Engineer: What is the target?

Analyst: It is a protein from Candidatus Buchananbacteria that contains the C-terminal domain of a GreA/GreB transcription elongation factor. The sequence used may be just one domain of it.

Engineer: The target sequence is: MPKEITIGSKIIIEINGQIKNLQIVGSADVDVNHGKISYLSPIGESLLGRKVGEIVEVKLANGKVIKTRIVKIY

The starting binder, a nanobody, is: QVQLVESGGGLVQAGGSLRLSCTASGRTSSLFSMAWFRQAPGKERDRVSAILWSNGRTWYHDSVKGRFTISRDNAKNTVYLQMNSLKPEDTAVYYCAAREPLGDNPFPYTVYWGQGTQVTVSS

Predicted starting complex, target first:
Amino acid sequence: MPKEITIGSKIIIEINGQIKNLQIVGSADVDVNHGKISYLSPIGESLLGRKVGEIVEVKLANGKVIKTRIVKIY
Amino acid sequence: QVQLVESGGGLVQAGGSLRLSCTASGRTSSLFSMAWFRQAPGKERDRVSAILWSNGRTWYHDSVKGRFTISRDNAKNTVYLQMNSLKPEDTAVYYCAAREPLGDNPFPYTVYWGQGTQVTVSS
Repeated sequence: MPKEITIGSKIIIEINGQIKNLQIVGSADVDVNHGKISYLSPIGESLLGRKVGEIVEVKLANGKVIKTRIVKIY
Repeated sequence: QVQLVESGGGLVQAGGSLRLSCTASGRTSSLFSMAWFRQAPGKERDRVSAILWSNGRTWYHDSVKGRFTISRDNAKNTVYLQMNSLKPEDTAVYYCAAREPLGDNPFPYTVYWGQGTQVTVSS
């Protein structure tokens, strides 16, 4: 079975043509400057359960939506 | 700006079932998810299940997979937690939570909490 993003996952995503390295973590381990993002954040929760190659929409304030593509799950 | 009202808690014997509900009111159009958390005495508040507002995707803590089902009634801004095969370790105060983004930044969020509803599972 293809791997899916879970809490603890280290991942590579693409947003607006930029590559970002992130790790999904519990709230106590959040460190946004080092790419450790909460599983409860808009982006973290939208990524849970997703697999490489999926395009994921993240809903933001005022009806804005960003798209991100999952490039790699370690 | 968002109020959450839980209902459906109570006392039930092990193996039994309960259905929790949580209705959101106020400025609900900005929410990105609703979730159930629970807190047993002396424990941290843990996320039990969640449902994304935009696409209906669900999440379950491993300890409840196959026993609990989260669902949403879009017309009523209500989420439900169907809890089956209840065990004494499911005893906790269950809190409904709703989260909304802060601005156009995908990392920060605001959380709204309900007052909680007690679930007690006896042997």

Numbering runs sequentially along each chain, without an antibody scheme. Where is the site?

Analyst: On the target, a loop bearing Tyr39, Leu40 and Ser41 leads into a helix with Pro42, Ile43 and Glu45, followed by Gly49 and Arg50. Nearby strands contribute Ile37, Lys59 to Ala61, Lys64 and Ile66. Every structure and binding verdict here comes from computation, not experiment.

Engineer: The first trial is Arg57→Tyr, in the binder's CDR2. What happens?

Analyst: It is predicted to impair binding severely. Arg57 hydrogen-bonds to the backbone of target Gly49 and lies against target Arg50, despite their shared positive charge. With tyrosine there is no reliable pose. Arginine's reach and flat, hydrogen-bonding tip may be worth more than the repulsion costs.

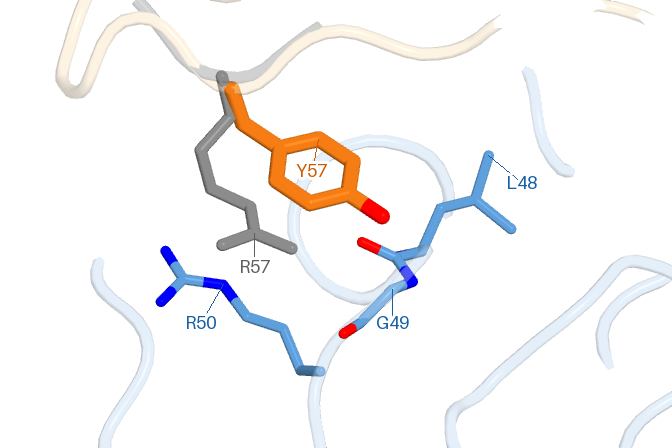
Arg57→Tyr, overlaid on the earlier pose near Leu48, Gly49 and Arg50, with the old side chain gray, the new one orange and target residues blue. Each close-up shows one of several predicted models, with close polar atoms joined by dashes; some don't hold up in repeat predictions, and the text doesn't count them.

Engineer: What about Tyr109→Ala, in CDR3?

Analyst: This mutation is predicted to impair binding greatly. The tyrosine rests on target Leu40, Ser41 and Pro42, and the alanine variant cannot be placed with confidence. A methyl group probably covers too little of the surface where the loop enters the helix.

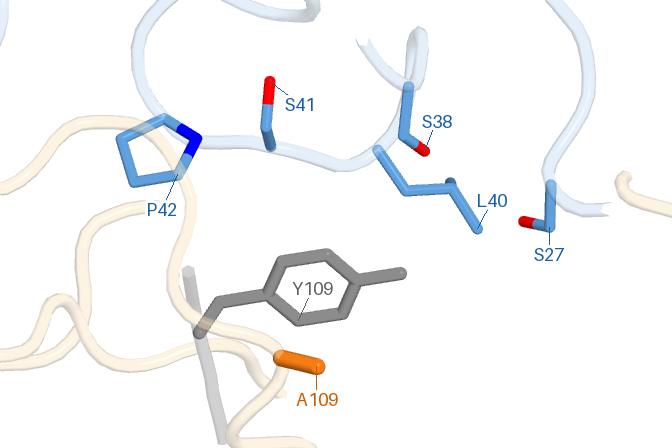
Tyr109→Ala on the earlier pose, with target Ser38, Leu40, Ser41 and Pro42.

Engineer: And Asp104→Asn together with Tyr109→Ser, both in CDR3?

Analyst: The pair is predicted to impair binding heavily. Asp104 lies against target Lys64, and asparagine removes its complementary charge, while serine removes the ring over Leu40 to Pro42. No dependable pose emerges, and this trial cannot apportion the loss.

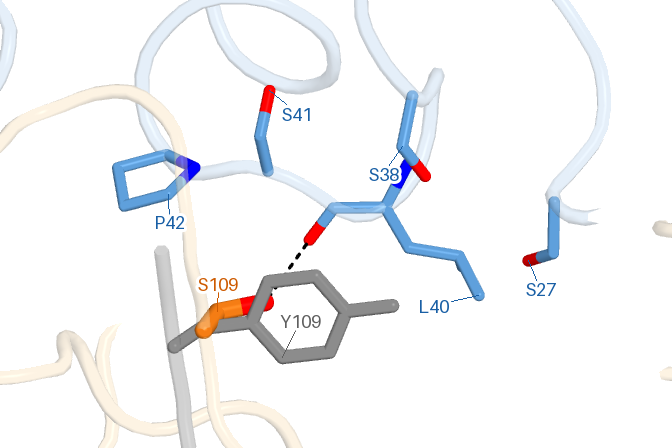
Tyr109→Ser beside target Ser38, Leu40, Ser41 and Pro42.

Engineer: How does Phe32→Tyr in CDR1 fare with Arg99→Ala in CDR3?

Analyst: Together they are predicted to impair binding sharply. Phe32 sits on target Ser41 and Pro42. Arg99 presses against Leu40, hydrogen-bonds to its backbone and forms a salt bridge with Glu45. Alanine can supply neither polar link, which may explain the uncertain pose, but both positions change at once.

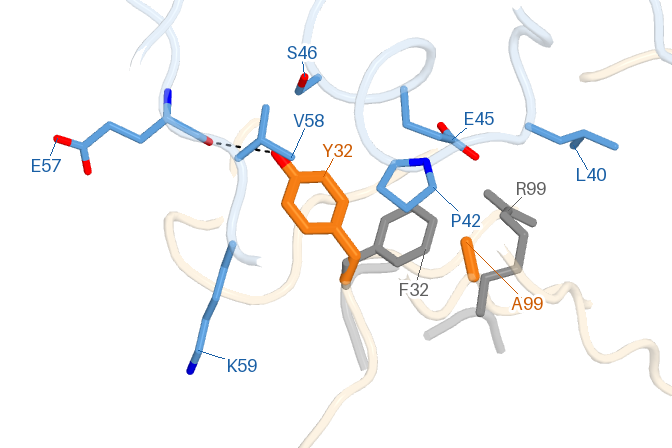
Phe32→Tyr and Arg99→Ala, with target residues including Leu40, Pro42 and Glu45.

Engineer: What does Phe32→Tyr do alone?

Analyst: It is predicted to impair binding, though less drastically. The ring stays on target Ser41 and Pro42, and the residue gains a hydrogen bond to the Leu40 backbone, so the contacts do not explain the decline. Burying a polar group can cost more than its hydrogen bond returns.

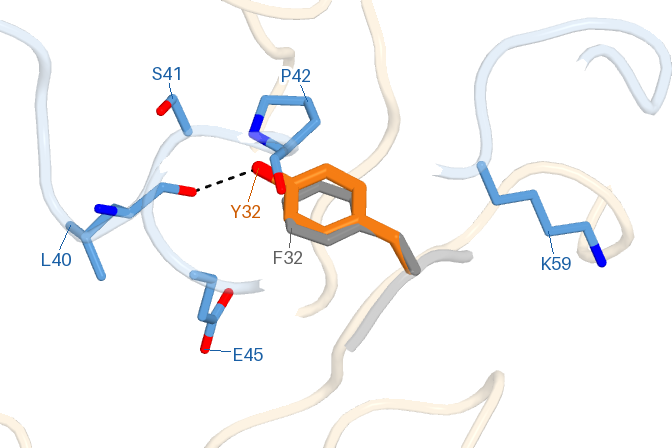
Phe32→Tyr beside target Leu40, Ser41, Pro42 and Glu45.

Engineer: Next is the binder's Arg57→Lys.

Analyst: Lysine is predicted to impair binding by a wide margin. The arginine's contacts with target Gly49 and Arg50 give way to an unresolved pose. Since the charge is preserved, the position seems to need arginine's guanidinium group, which can stack against another arginine.

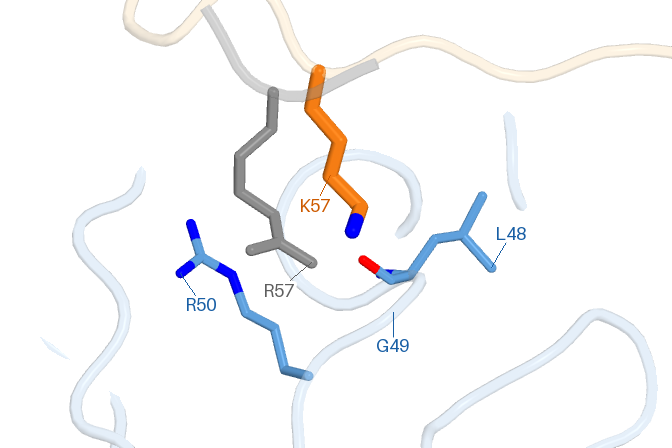
Arg57→Lys near target Leu48, Gly49 and Arg50.

Engineer: What about Arg57→Leu with Pro106→Asp, in CDR3?

Analyst: That combination is predicted to impair binding severely. Pro106 nestles against target Ile43 and Ile66, with a main-chain hydrogen bond to Ile43. Aspartate would bring charge to that greasy patch, and leucine cannot copy Arg57's hydrogen bonding. Either could account for the lack of a credible pose.

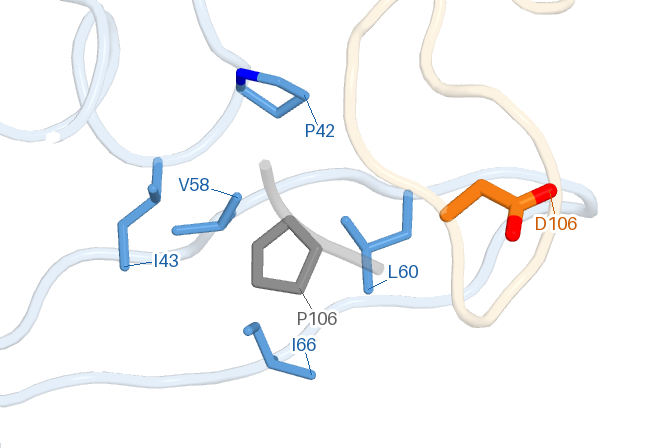
Pro106→Asp on the earlier pose, with target Pro42, Ile43, Leu60 and Ile66.

Engineer: And the binder's Tyr109→Ser by itself?

Analyst: Even alone, it is predicted to impair binding greatly. Nothing convincing replaces the pose with tyrosine on target Leu40 to Pro42, so a small hydroxyl-bearing residue seems no substitute for the ring. This mutation could by itself explain the earlier loss alongside Asp104→Asn.

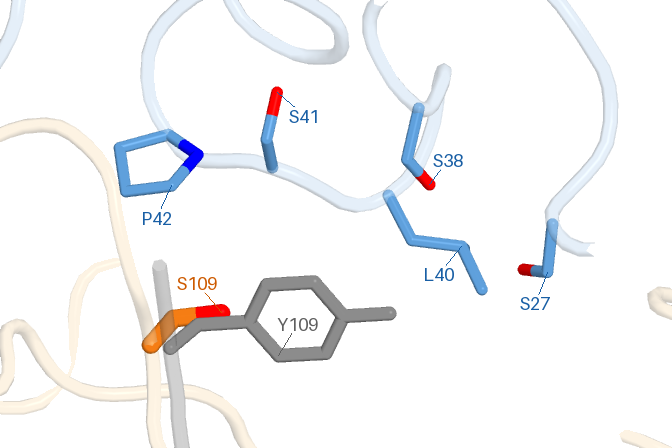
Tyr109→Ser on the earlier pose, near target Leu40, Ser41 and Pro42.

Engineer: What does Pro101→Met do in CDR3?

Analyst: Methionine is predicted to impair binding. Like proline, it touches target Pro42 and Leu60, and binder Tyr109 gains contact and a hydrogen bond with Ser38. However, binder Gly103 loses its main-chain hydrogen bond to Ala61, and Pro106 stops resting on Ile43. Proline's rigidity probably holds the loop in shape.

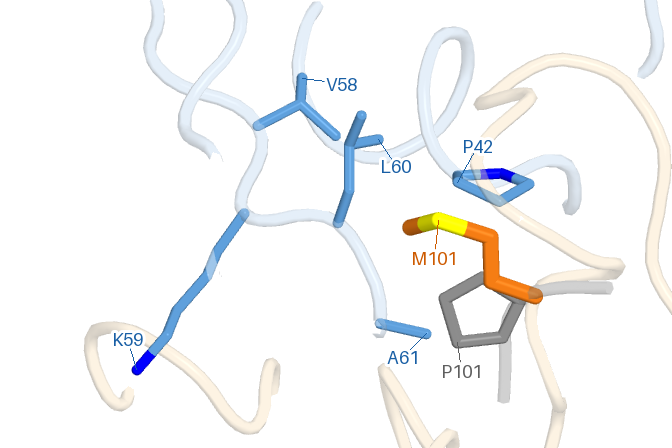
Pro101→Met among target Pro42, Val58, Lys59, Leu60 and Ala61.

Engineer: How about Ser29→Thr in CDR1 with Gly103→Lys in CDR3?

Analyst: These mutations are predicted to impair binding heavily. Both original residues hydrogen-bond through their backbones, Ser29 to target Lys59 and Gly103 to Ala61. Bulkier residues might disturb that local geometry, but the variant's placement is uncertain and neither mutation is isolated.

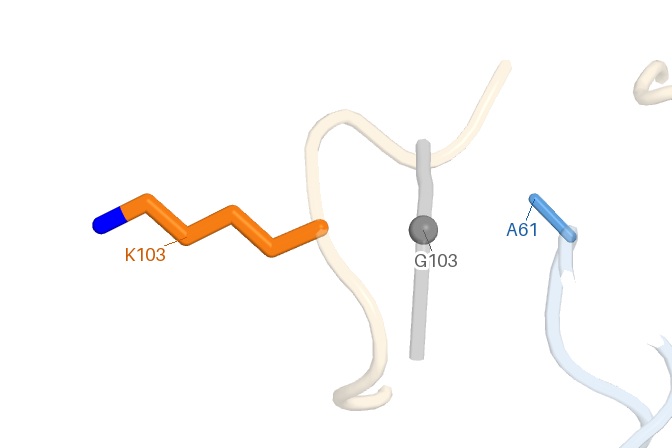
Gly103→Lys beside target Ala61.

Engineer: And the binder's Ser29→Ala?

Analyst: This one is predicted to impair binding too, less severely. Alanine keeps the backbone hydrogen bond to target Lys59, so the contacts offer no explanation. The running best is still the starting design.

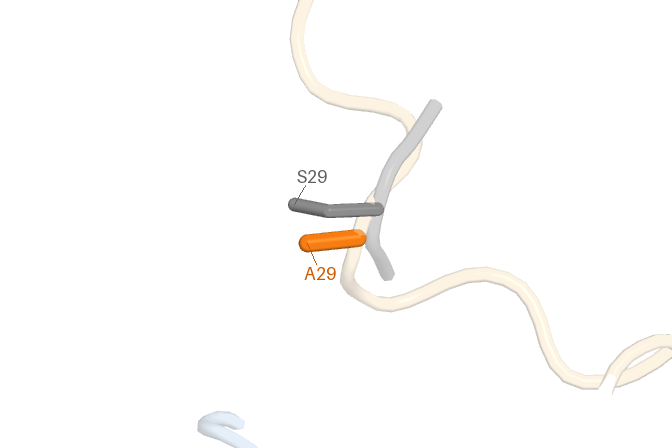
Ser29→Ala, with no target residue close enough to be drawn.

Engineer: What about Phe32→Tyr with Phe107→Tyr, in CDR3?

Analyst: The pair is predicted to improve binding, and it becomes the running best. Tyr107 keeps phenylalanine's contacts with target Ile37 and Ile43 and also reaches Val32. Tyr32 again hydrogen-bonds to the Leu40 backbone, although binder Arg99 loses its own bond there and its salt bridge with Glu45. Since Tyr32 alone is unfavorable, Tyr107 appears to make the difference, but whether it needs Tyr32 is untested.

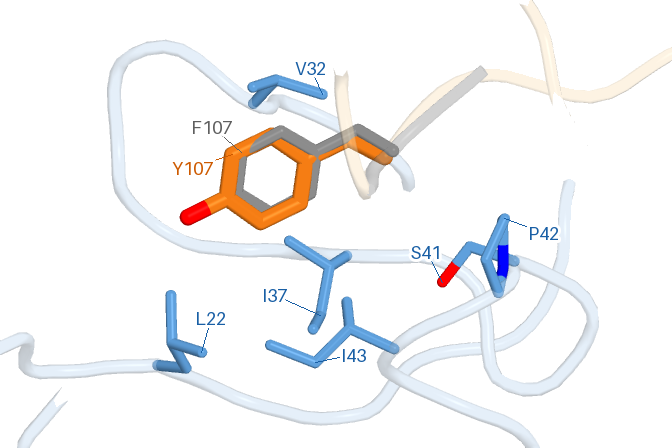
Phe107→Tyr among target Leu22, Val32, Ile37 and Ile43.

Engineer: On that design, what does Trp53→Ser do in CDR2?

Analyst: Serine is predicted to improve binding, so it joins both tyrosines in the running best. The tryptophan has no consistent target contact, and serine only grazes Lys59. Meanwhile binder Arg99 regains its hydrogen bond to Leu40 and its salt bridge with Glu45. The benefit may be indirect, with less bulk letting the loops settle.

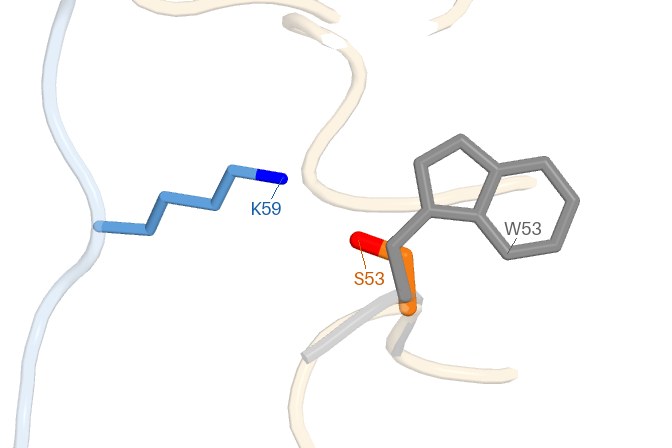
Trp53→Ser near target Lys59.

Engineer: What follows from the binder's Arg99→Leu?

Analyst: It is predicted to impair binding sharply, leaving no trustworthy pose. Leucine could offer a nonpolar surface to target Leu40, but its side chain can neither bond to that backbone nor pair with Glu45. As with the alanine-containing variant, losing arginine's charged tip is a plausible cause.

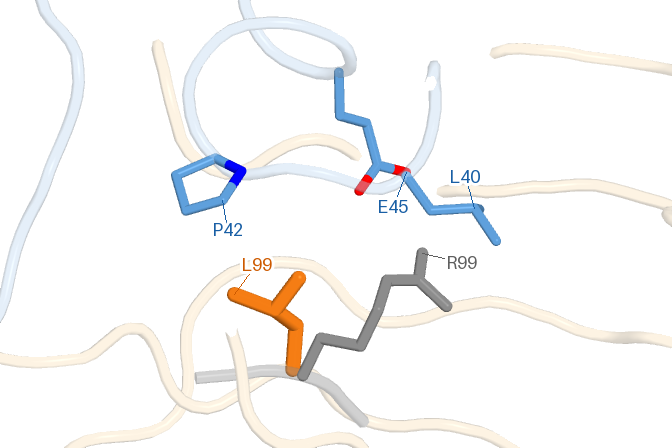
Arg99→Leu on the earlier pose, with target Leu40, Pro42 and Glu45.

Engineer: And Asn55→Ser, in CDR2?

Analyst: Binding is predicted to stay about the same. Both small polar residues merely brush target Arg50, so little seems to be at stake. The running best keeps asparagine.

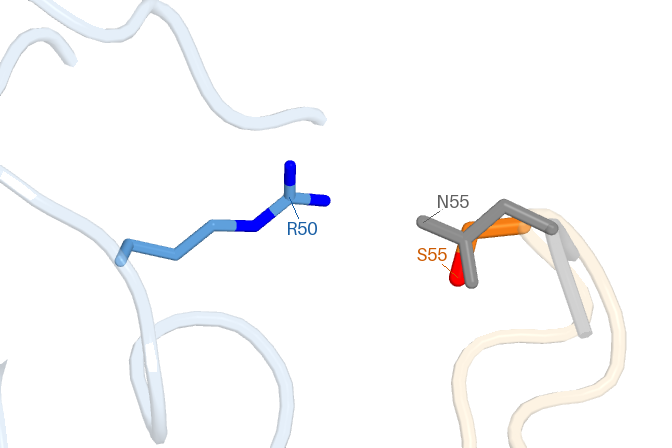
Asn55→Ser near target Arg50.

Engineer: How do the binder's Tyr32→Asn and Arg57→Glu fare together?

Analyst: They are predicted to impair binding greatly. Asparagine removes the ring on target Ser41 and Pro42. Arg57 still lies against Arg50 in the running best, though without its Gly49 bond, and glutamate might seem a natural partner for that charge. Yet no reliable pose results, and the two effects cannot be separated.

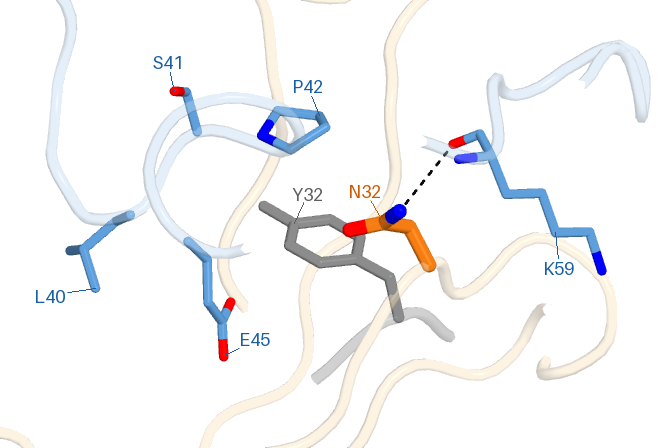
Tyr32→Asn beside target Leu40, Ser41, Pro42 and Glu45.

Engineer: What about Ser33→Pro, in CDR1?

Analyst: Proline is predicted to impair binding severely. Serine hydrogen-bonds to target Glu45, whereas proline, with no donor, only touches it. Binder Ser29 also loses its bond to Lys59, and Tyr32 loses its Leu40 bond and Ser41 contact, suggesting that CDR1 shifts. A new bond from Tyr109 to target Ser38 does not compensate.

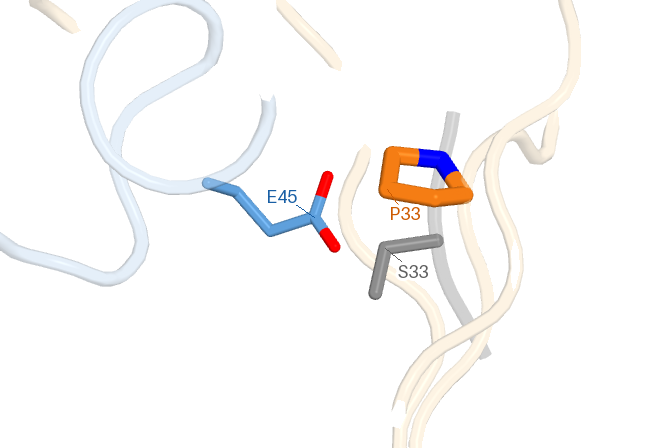
Ser33→Pro beside target Glu45.

Engineer: And Leu52→Tyr in CDR2 with Tyr109→Glu?

Analyst: This pairing is predicted to impair binding heavily, with the pose left in doubt. Leu52 lies against target Glu45, where tyrosine might crowd it. Glutamate replaces the ring on Leu40 to Pro42 with a charge. Earlier results at binder position 109 make that the likelier cause, though it is not isolated.

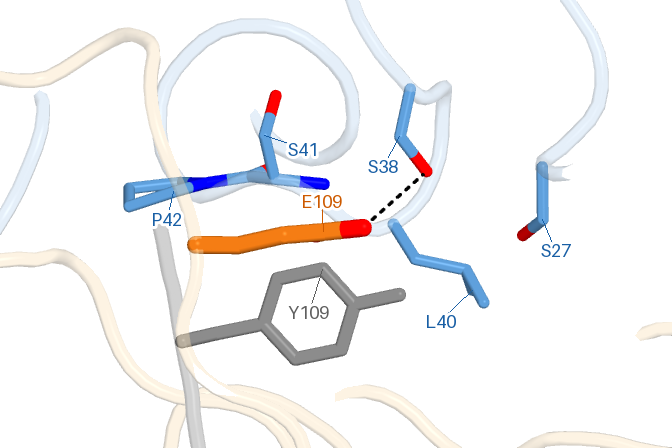
Tyr109→Glu near target Ser38, Leu40, Ser41 and Pro42.

Engineer: What about the binder's Asp104→Tyr with Tyr109→Thr?

Analyst: Again the mutations are predicted to impair binding greatly, and no firm pose appears. Asp104 forms a salt bridge with target Lys64 in the running best, which tyrosine cannot do. Threonine probably covers too little of Leu40 to Pro42, so the aspartate's own importance remains unclear.

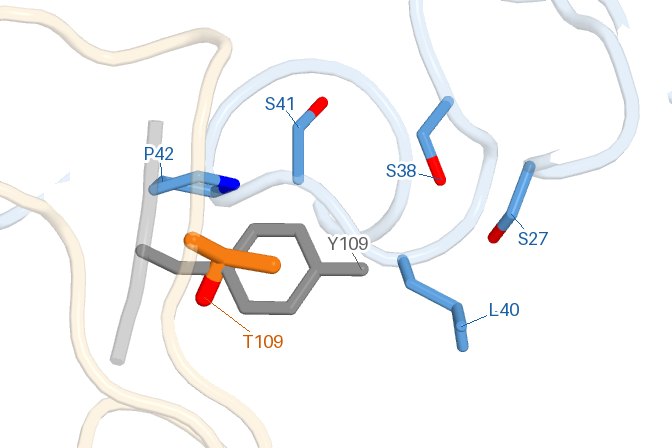
Tyr109→Thr near target Ser38, Leu40, Ser41 and Pro42.

Engineer: Which design is best overall?

Analyst: The one carrying Phe32→Tyr, Trp53→Ser and Phe107→Tyr. It is predicted to bind far better than the start, with a confidently modelled interface. Its sequence is: QVQLVESGGGLVQAGGSLRLSCTASGRTSSLYSMAWFRQAPGKERDRVSAILSSNGRTWYHDSVKGRFTISRDNAKNTVYLQMNSLKPEDTAVYYCAAREPLGDNPYPYTVYWGQGTQVTVSS

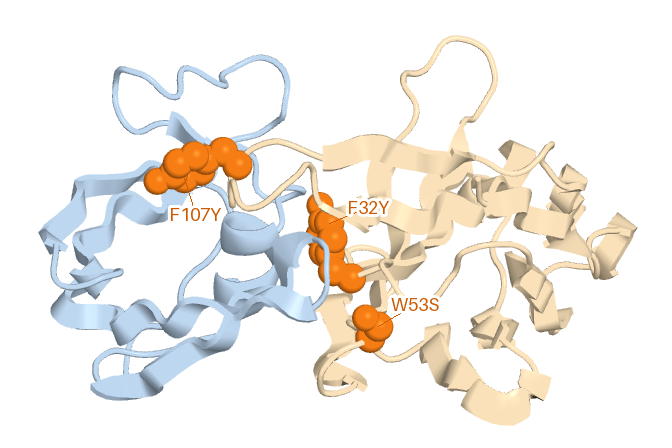
The final complex, with the target pale blue, the binder pale orange and the side chains that differ from the start as orange spheres.

Engineer: So what does this target want from a binder?

Analyst: The predictions favor aromatic rings over its loop and helix: Tyr109 on target Leu40 to Pro42, and Tyr107 on Val32, Ile37 and Ile43, together with Tyr32 on Ser41 and Pro42. They favor Arg99 and the hydrogen-bonding Ser33 at target Glu45, and arginine at binder position 57 despite the neighboring charge of Arg50. Framework Phe37 and Arg47 also meet target Leu40, with Arg47 pairing with Glu45, but neither is varied.

They also favor keeping CDR3's shape, with Pro101 on target Leu60, Gly103 bonded to Ala61 and Pro106 on Ile43 and Ile66, though only Pro101 is tested alone. On the binder, serine is preferred to alanine at 29 and to tryptophan at 53, while 55 accepts asparagine or serine. The changes to avoid are shrinking Tyr109, replacing Arg57 or Arg99, putting proline at 33 and swapping Pro101 for a flexible residue such as methionine.